Researcher: A leucine near the target's N-terminus lies where the binder's first and third helices both reach it. The target is a Roadblock/LAMTOR2 domain-containing protein from Omphalotaceae, possibly just one domain of it, and the design is an 85-residue minibinder.

Target: MLKLSTLHTYLSQVLDLPDLHTAILLTPAGQLVCYASDSTRSKEDVRVAVGITGGSFVEVEEHGYAILEAEGKPHLGRIYVQAINELPDGKNNVAAEGWQPLMIVALAFTHGYDEASVQAKARAFADHLAKALHKHRDYLTAPKPPPSSISSPTTVR

Starting binder: SNDEELIIIVYFIGYLIKPTESRYQKFLRILKRMVKEAKKEGKEEEAKEALEEILEQLEEYIEENPNVSEKIYKMKKKIENLINQ

Computed backbone of the complex, before any changes:
Amino acid sequence: MLKLSTLHTYLSQVLDLPDLHTAILLTPAGQLVCYASDSTRSKEDVRVAVGITGGSFVEVEEHGYAILEAEGKPHLGRIYVQAINELPDGKNNVAAEGWQPLMIVALAFTHGYDEASVQAKARAFADHLAKALHKHRDYLTAPKPPPSSISSPTTVR
Amino acid sequence: SNDEELIIIVYFIGYLIKPTESRYQKFLRILKRMVKEAKKEGKEEEAKEALEEILEQLEEYIEENPNVSEKIYKMKKKIENLINQ
């Protein structure tokens, strides 16, 4: 049985302490599923990182990733946000209207840490998890709330 | 098998994403099956440990998402009952 503690262990393996200090797994709606962090980091630091990451989802849906400054919490450093996709071939990972990732991983790291290393770790984790989840896309994705401009439900009124 | 173990995680995450009655029943059904199969094999303690891990993650989810649906608390109570039986 693949236990949830195994998922926490996978996230912990991404860390490179003390600089790559926090790894967060989120639903496409921004809900925290699991996290791993340096033992010196508070849960409030994780909550702030989750909130900041949630603000990037439009960019992540469009480009597959985003890199953010932790405004108001400079000790968190930067956050690399990576979409977890179902398409391992990646050739046509085009953001169609209404597309959303399977899940989202966010890695918080200090300003001095090599960004390319963070990207490589995030992509490796995302590819690994996507292979496990790809056949469950319909179950794992929720309908996007409509912006006011594109809703087309038939109304009885 | 690995597919069955993965499906428990998928049903858990799916319920967190959209806590519908249908998803509640699907997740509950797979948890009850796990417990029943564990009893047949003399692995009740392993099933209890797995339920306790799910409960811990659910409690952490509630703590980090303070305005969660009452349906999440419904599942929490049900898992607690399964552990205590």

Modeller: That leucine is the target's Leu4. All the complexes here are modelled, and the binding outcomes are predicted from them, not measured.

Researcher: In binder helix 1, Ile9 rests on target Leu2, and Phe12 on target Leu4. What is the predicted effect of Ile9→Leu + Phe12→Tyr on binding?

Modeller: Strongly positive, and this mutant becomes the running best. Leu9 spans both target leucines, Tyr12 stays on Leu4, and binder Ile8 and Phe27 join it there. Fuller burial of that hydrophobic side chain probably helps, though neither mutation can be credited alone.

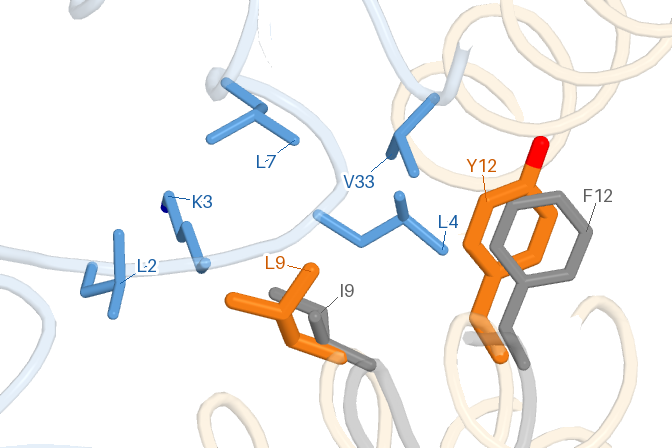
Ile9→Leu + Phe12→Tyr near target Leu2 and Leu4, with old side chains gray, new ones orange and target residues blue. These views use one predicted model apiece and draw its polar contacts as dashes; the text counts only contacts that most of the models share.

Researcher: In binder helix 3, Gln57 touches target Cys34, while Glu64 meets target Leu32 and forms a salt bridge with Arg47. Would Gln57→Ile + Glu64→Arg loosen the grip?

Modeller: Yes, the predicted grip loosens greatly. Ile57 only grazes target Leu4 and Val33. Arg64 reaches target Val50 and hydrogen-bonds to Arg47's backbone, but the salt bridge is gone. Placing like charges together is a plausible cost.

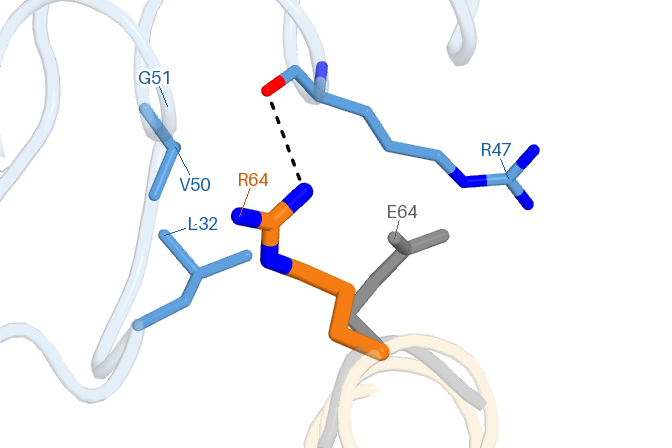
Glu64→Arg near target Leu32, Arg47 and Val50, with the old binder laid onto the new pose.

Researcher: Binder Ile13 sits against target Met103 and Leu140, and binder Leu16 has a backbone hydrogen bond to target Gln31. Does Ile13→Val + Leu16→Gln improve binding?

Modeller: No, predicted binding is far worse. The binder cannot be placed reliably, so there are no contacts to interpret. A shorter side chain and a more polar one may leave helix 1 too little hydrophobic surface.

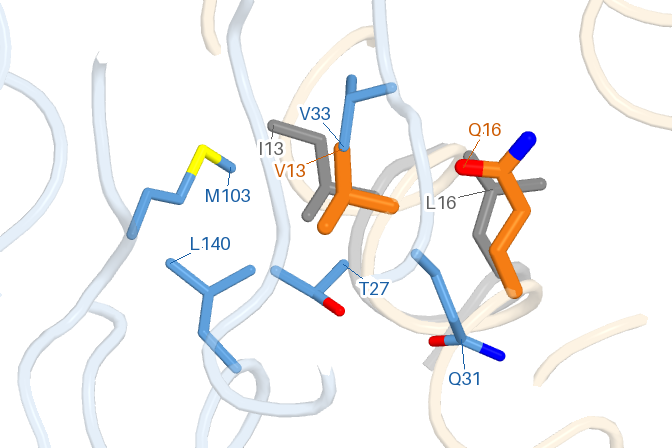
Ile13→Val + Leu16→Gln near target Gln31, Met103 and Leu140.

Researcher: Binder Leu6 touches target Ala132, and binder Gly14 skims target Tyr139 and Leu140. What does Leu6→Asp + Gly14→Ile do to binding?

Modeller: The computed effect is negative. Ile14 reaches target Leu140, but Asp6 only brushes Leu2, and the binder shifts, losing its bond to target Gln31. Added bulk at 14 or charge at 6 may displace the helix.

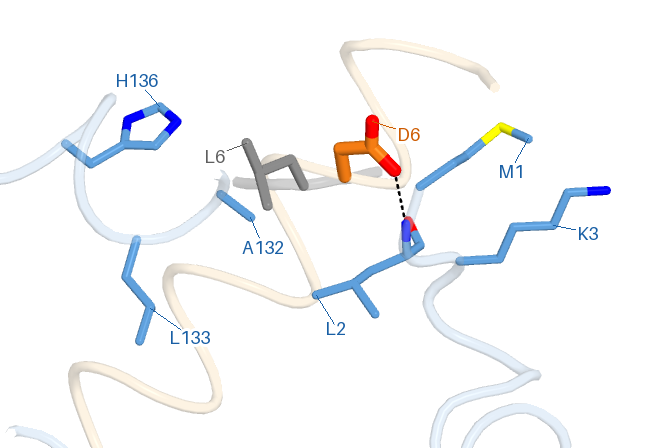
Leu6→Asp near target Leu2, Ala132 and His136.

Researcher: Binder Glu60 lies against target Tyr35, and Asn65, in the loop after helix 3, hydrogen-bonds to target Leu32's backbone. Would Glu60→Asp + Asn65→Val weaken the hold?

Modeller: Yes, it is expected to weaken. Asp60 trades Tyr35 for a salt bridge with target Lys43, and Val65 hardly reaches target Gln31. Valine's side chain cannot hydrogen-bond, and the new charge pair apparently does not cover the losses.

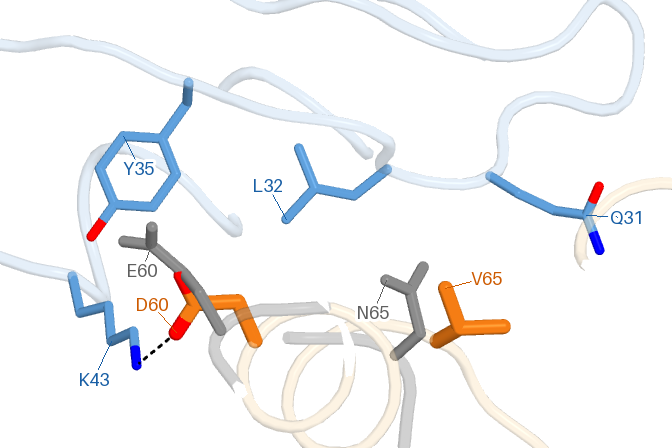
Glu60→Asp + Asn65→Val near target Gln31, Leu32, Tyr35 and Lys43.

Researcher: Binder Glu5 and Glu53 touch target Lys3 and Ser5, respectively. Does Glu5→Asp + Glu53→Phe bind better?

Modeller: No, modelled binding falls sharply. Asp5 hydrogen-bonds to target Lys3's backbone, and Phe53 scarcely meets Leu4. The pose moves, and binder Leu9 and Tyr12 come off the target's N-terminal leucines, which probably outweighs the new bond.

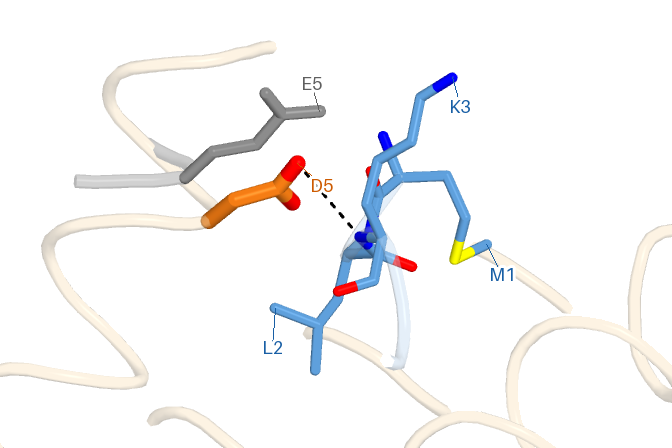
Glu5→Asp near target Met1, Leu2 and Lys3.

Researcher: With binder Glu5 on target Lys3, and binder Ala50 just reaching target Ser5, what is the effect of Glu5→Met + Ala50→Lys?

Modeller: Strongly negative, by prediction. Met5 only grazes target Leu4, and Lys50 finds no lasting partner. Binder Ile8, Leu9 and Tyr12 all lose Leu4, so uncovering it is a likely cause.

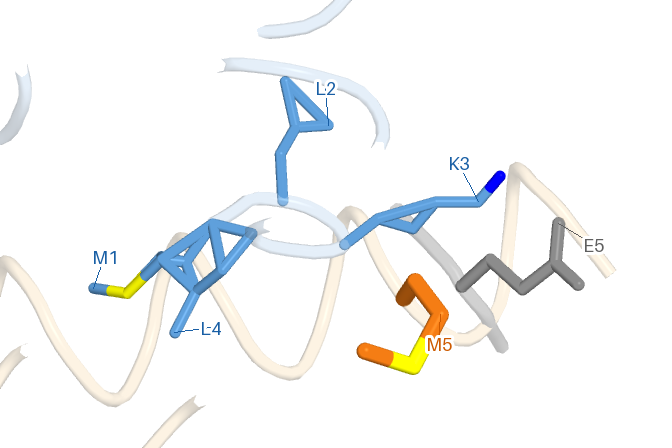
Glu5→Met near target Lys3 and Leu4.

Researcher: Binder Tyr61 hydrogen-bonds to target Gln31, while Glu5 and Glu64 still meet target Lys3 and Arg47. Would Glu5→Gln + Tyr61→Val + Glu64→Phe lose grip?

Modeller: No, the predicted grip tightens, and all three mutations enter the running best. Gln5 keeps Lys3, Val61 lightly touches target Leu32 and Val33, and Phe64 settles among target Leu32, Tyr35, Val46 and Arg47. That largely hydrophobic patch may reward a ring more than a salt bridge, although the mutations' effects are not separated.

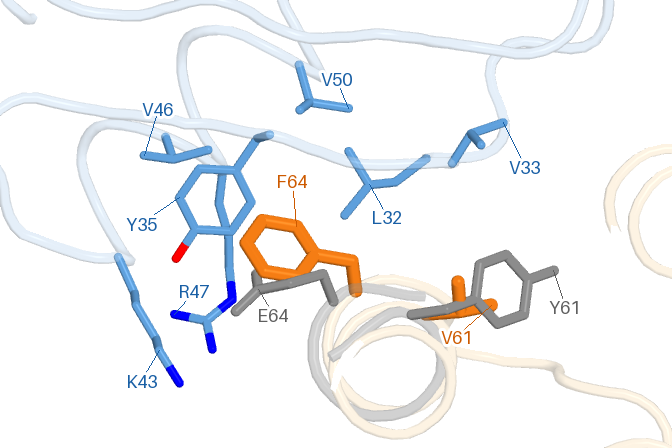
Tyr61→Val + Glu64→Phe near target Leu32, Tyr35, Val46 and Arg47.

Researcher: Binder Ile54 touches target Leu4 and Ser5. Binder Gln57 touches target Cys34 and hydrogen-bonds to Val33's backbone. Does Ile54→Thr + Gln57→Ala raise affinity?

Modeller: No, predicted affinity drops. Thr54 keeps only Leu4, and Ala57 has no stable contact. A smaller, polar threonine may cover that leucine poorly, though the lost hydrogen bond could also matter here.

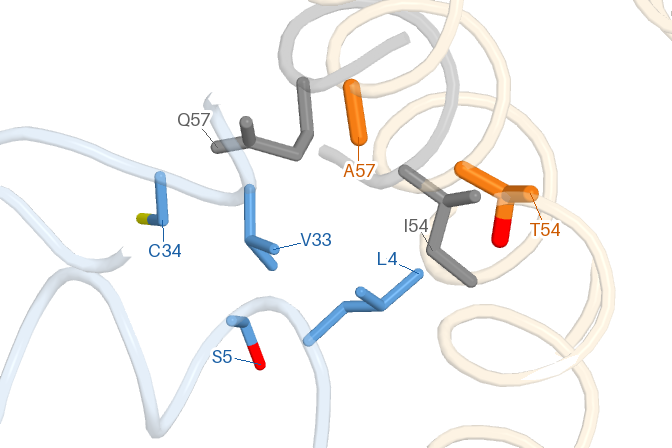
Ile54→Thr + Gln57→Ala near target Leu4, Ser5, Val33 and Cys34.

Researcher: Binder Leu6 rests on target Ala132, and binder Tyr11 on target Tyr139. How does Leu6→Gln + Tyr11→Phe affect binding?

Modeller: The prediction is strongly negative. Gln6 hydrogen-bonds to Ala132's backbone, and Phe11 stays on Tyr139. Losing leucine's nonpolar surface or tyrosine's hydroxyl may hurt, but the contacts do not explain so large a drop.

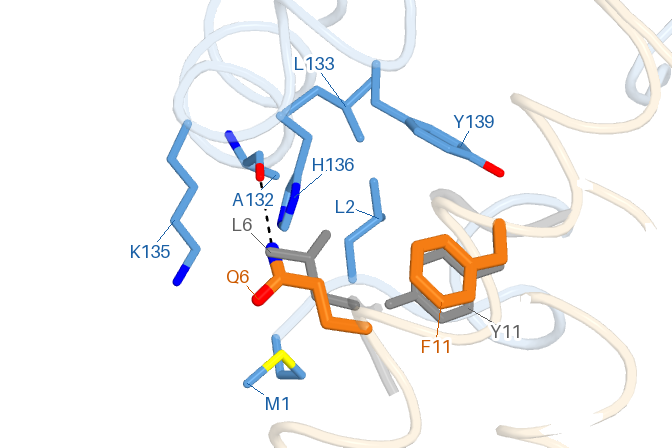
Leu6→Gln + Tyr11→Phe near target Ala132 and Tyr139.

Researcher: Binder Glu53 and Ile54 both meet target Ser5, and Ile54 also meets Leu4. Would Glu53→Tyr + Ile54→Leu slacken the hold?

Modeller: Yes, the modelled hold slackens. Both new side chains touch target Leu4, and Tyr53 adds target His8, but neither keeps Ser5. Binder Tyr12 comes off Leu4, suggesting that the new packing competes with the old.

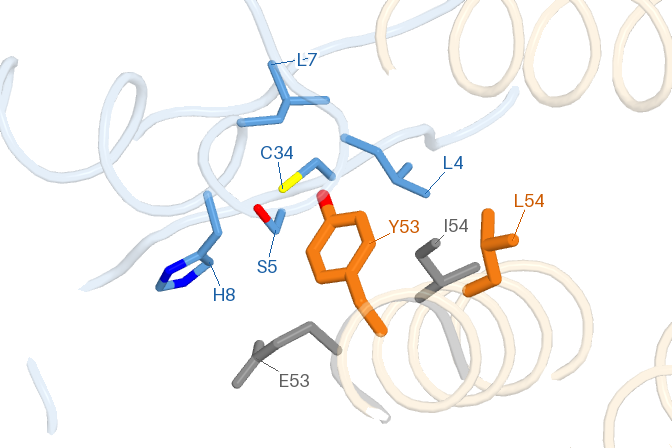
Glu53→Tyr + Ile54→Leu near target Leu4, Ser5 and His8.

Researcher: Binder Val10 lies against target His136 and Tyr139, while Lys40, in binder helix 2, has no regular target partner. Does Val10→Ile + Lys40→Glu help binding?

Modeller: No, it is predicted to bind worse. Ile10 adds target Leu140, Glu40 stays unengaged, and binder Leu6 leaves target Ala132. These contacts offer no clear cause.

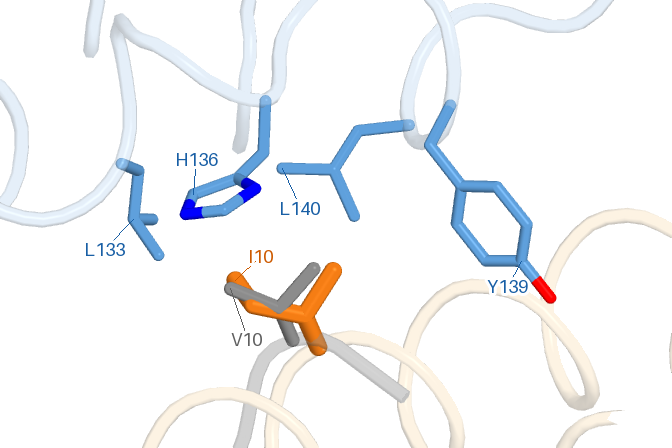
Val10→Ile near target His136, Tyr139 and Leu140.

Researcher: Binder Tyr11 meets target Tyr139, Ile13 meets target Met103 and Leu140, and Asn65 now only brushes target Gln31. What is the effect of Tyr11→Trp + Ile13→Leu + Asn65→Met?

Modeller: Negative, as computed. Trp11 keeps Tyr139, Leu13 adds target Val33 and Leu133, and Met65 lies against Gln31. The richer contacts do not account for the decline, though tryptophan's bulk or the loss of asparagine's amide might.

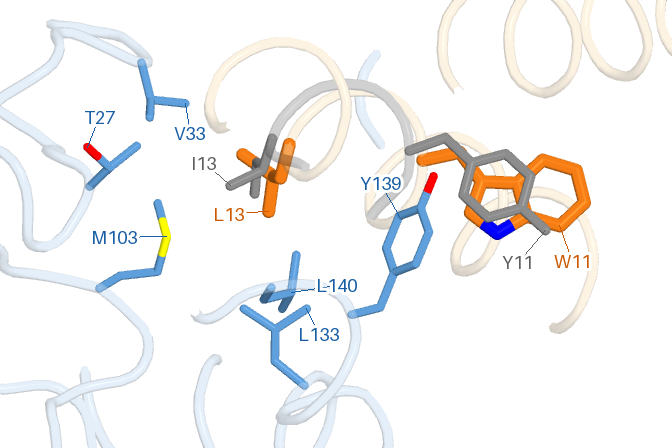
Tyr11→Trp + Ile13→Leu near target Val33, Met103, Tyr139 and Leu140.

Researcher: Binder Ile13 still sits on target Met103 and Leu140, and Gln57 on target Cys34, with its bond to Val33. Would Ile13→Leu + Gln57→Ala lose grip?

Modeller: No, the expected grip tightens, making this the running best. Leu13 fits against target Val33 and Met103, Ala57 touches target Leu4, and binder Asn65 gains target Leu32. Leucine's shape may suit those strand residues. Each mutation also appears in an earlier mutant that fares worse, so the accompanying changes seem to matter.

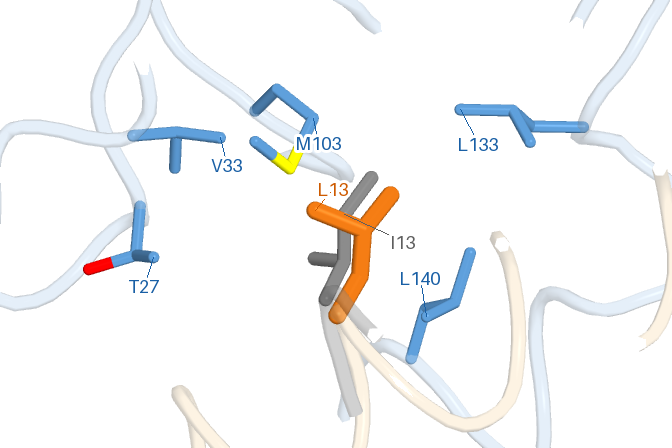
Ile13→Leu near target Val33, Met103 and Leu140.

Researcher: Binder Gly14 skims target Tyr139 and Leu140, Leu16 has its backbone bond to target Gln31, and Glu63 pairs with target Lys43 and Arg47. Does Gly14→Ala + Leu16→Phe + Glu63→Asp bind better?

Modeller: No, computed binding declines. Ala14 meets Tyr139, and Asp63 keeps both salt bridges but no longer rests against Lys43. Phe16 lacks the Gln31 bond. Either loss could contribute.

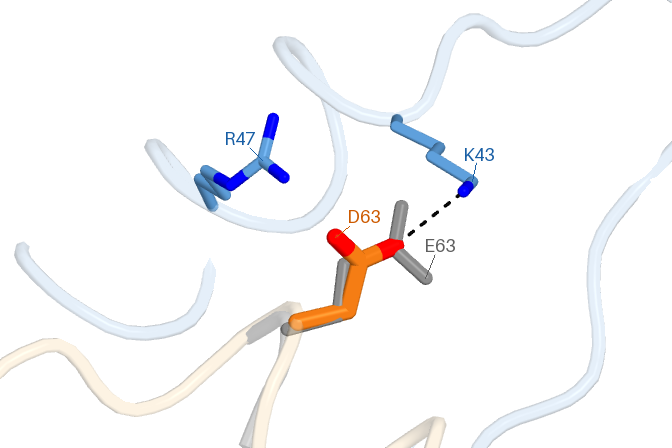
Glu63→Asp near target Lys43 and Arg47.

Researcher: Binder Val61 grazes target Leu32 and Val33. Binder Asn65 touches target Gln31 and Leu32, hydrogen-bonding to the latter's backbone. What effect does Val61→Thr + Asn65→Arg have?

Modeller: A strongly negative one on predicted binding. Thr61 remains marginal, Arg65 keeps only Gln31, and binder Glu63 loses its salt bridge to target Arg47. Arginine may be too long to sit where asparagine does, unsettling its neighbours.

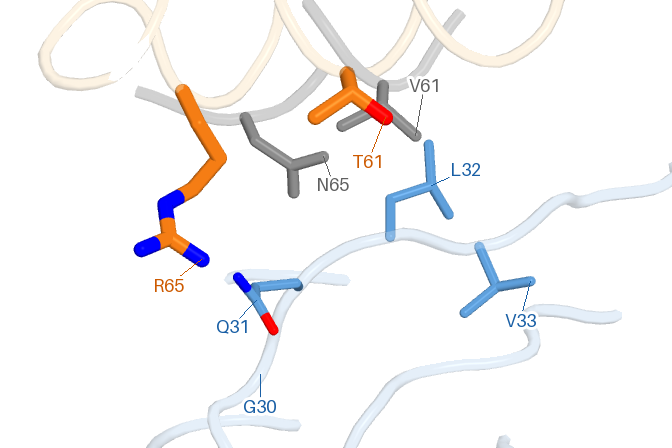
Val61→Thr + Asn65→Arg near target Gln31, Leu32 and Val33.

Researcher: Binder Ile7 just reaches target His136, Leu9 lies along target Leu2, Lys3 and Leu4, and Tyr11 meets target Tyr139. Would Ile7→Leu + Leu9→Lys + Tyr11→Phe loosen the hold?

Modeller: Yes, the predicted hold loosens. Leu7 and Phe11 keep the old contacts, as does Lys9, which adds a hydrogen bond to Leu2's backbone. However, binder Leu13 loses target Val33, and Leu16 loses its bond to target Gln31. A charge among the leucines may disturb how helix 1 sits.

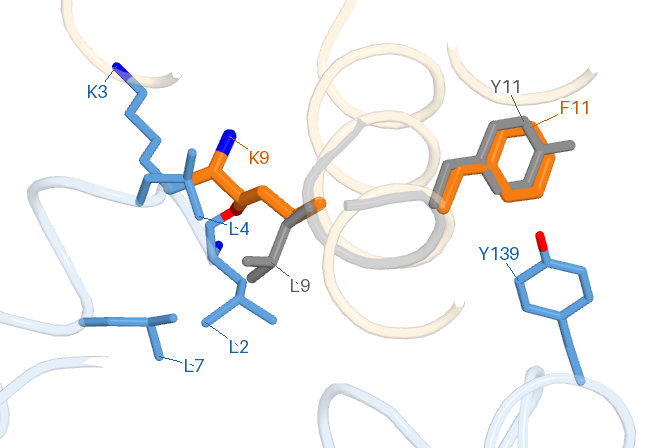
Leu9→Lys + Tyr11→Phe near target Leu2, Leu4 and Tyr139.

Researcher: Which design is best overall?

Modeller: The one carrying Glu5→Gln + Ile9→Leu + Phe12→Tyr + Ile13→Leu + Gln57→Ala + Tyr61→Val + Glu64→Phe. It is predicted to bind far better than the start, with a confidently modelled interface.

Final binder: SNDEQLIILVYYLGYLIKPTESRYQKFLRILKRMVKEAKKEGKEEEAKEALEEILEALEEVIEFNPNVSEKIYKMKKKIENLINQ

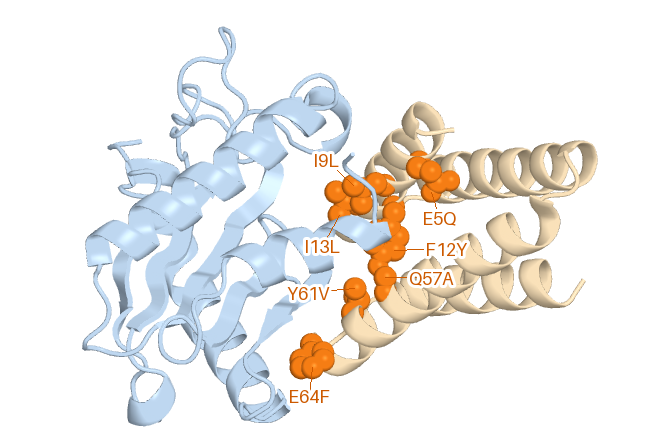
The whole final complex, with the target pale blue, the binder pale orange and side chains that differ from the start as orange spheres.

Researcher: What does this target want from a binder?

Modeller: The predictions favor hydrophobic cover for target Leu2 and Leu4, supplied by binder Leu6, Leu9, Tyr12, Ile54 and Ala57. They also favor binder Leu13 against target Val33 and Met103, and binder Val10, Tyr11 and Ile17 around target Tyr139 and Leu140. At the end of helix 3, they favor an aromatic ring at binder position 64 among target Leu32, Tyr35 and Val46. Beside it, Glu63 pairs with target Lys43 and Arg47, and Asn65 bonds to the target backbone.

They disfavor mutants with polar or charged replacements at binder positions 6, 9, 16 or 54, arginine at 64, or the tried substitutes for Tyr11, Gly14 and Asn65. Because the mutations come in groups, each preference is an inference. In these models, an extra hydrogen bond or salt bridge seldom makes up for disturbed hydrophobic packing.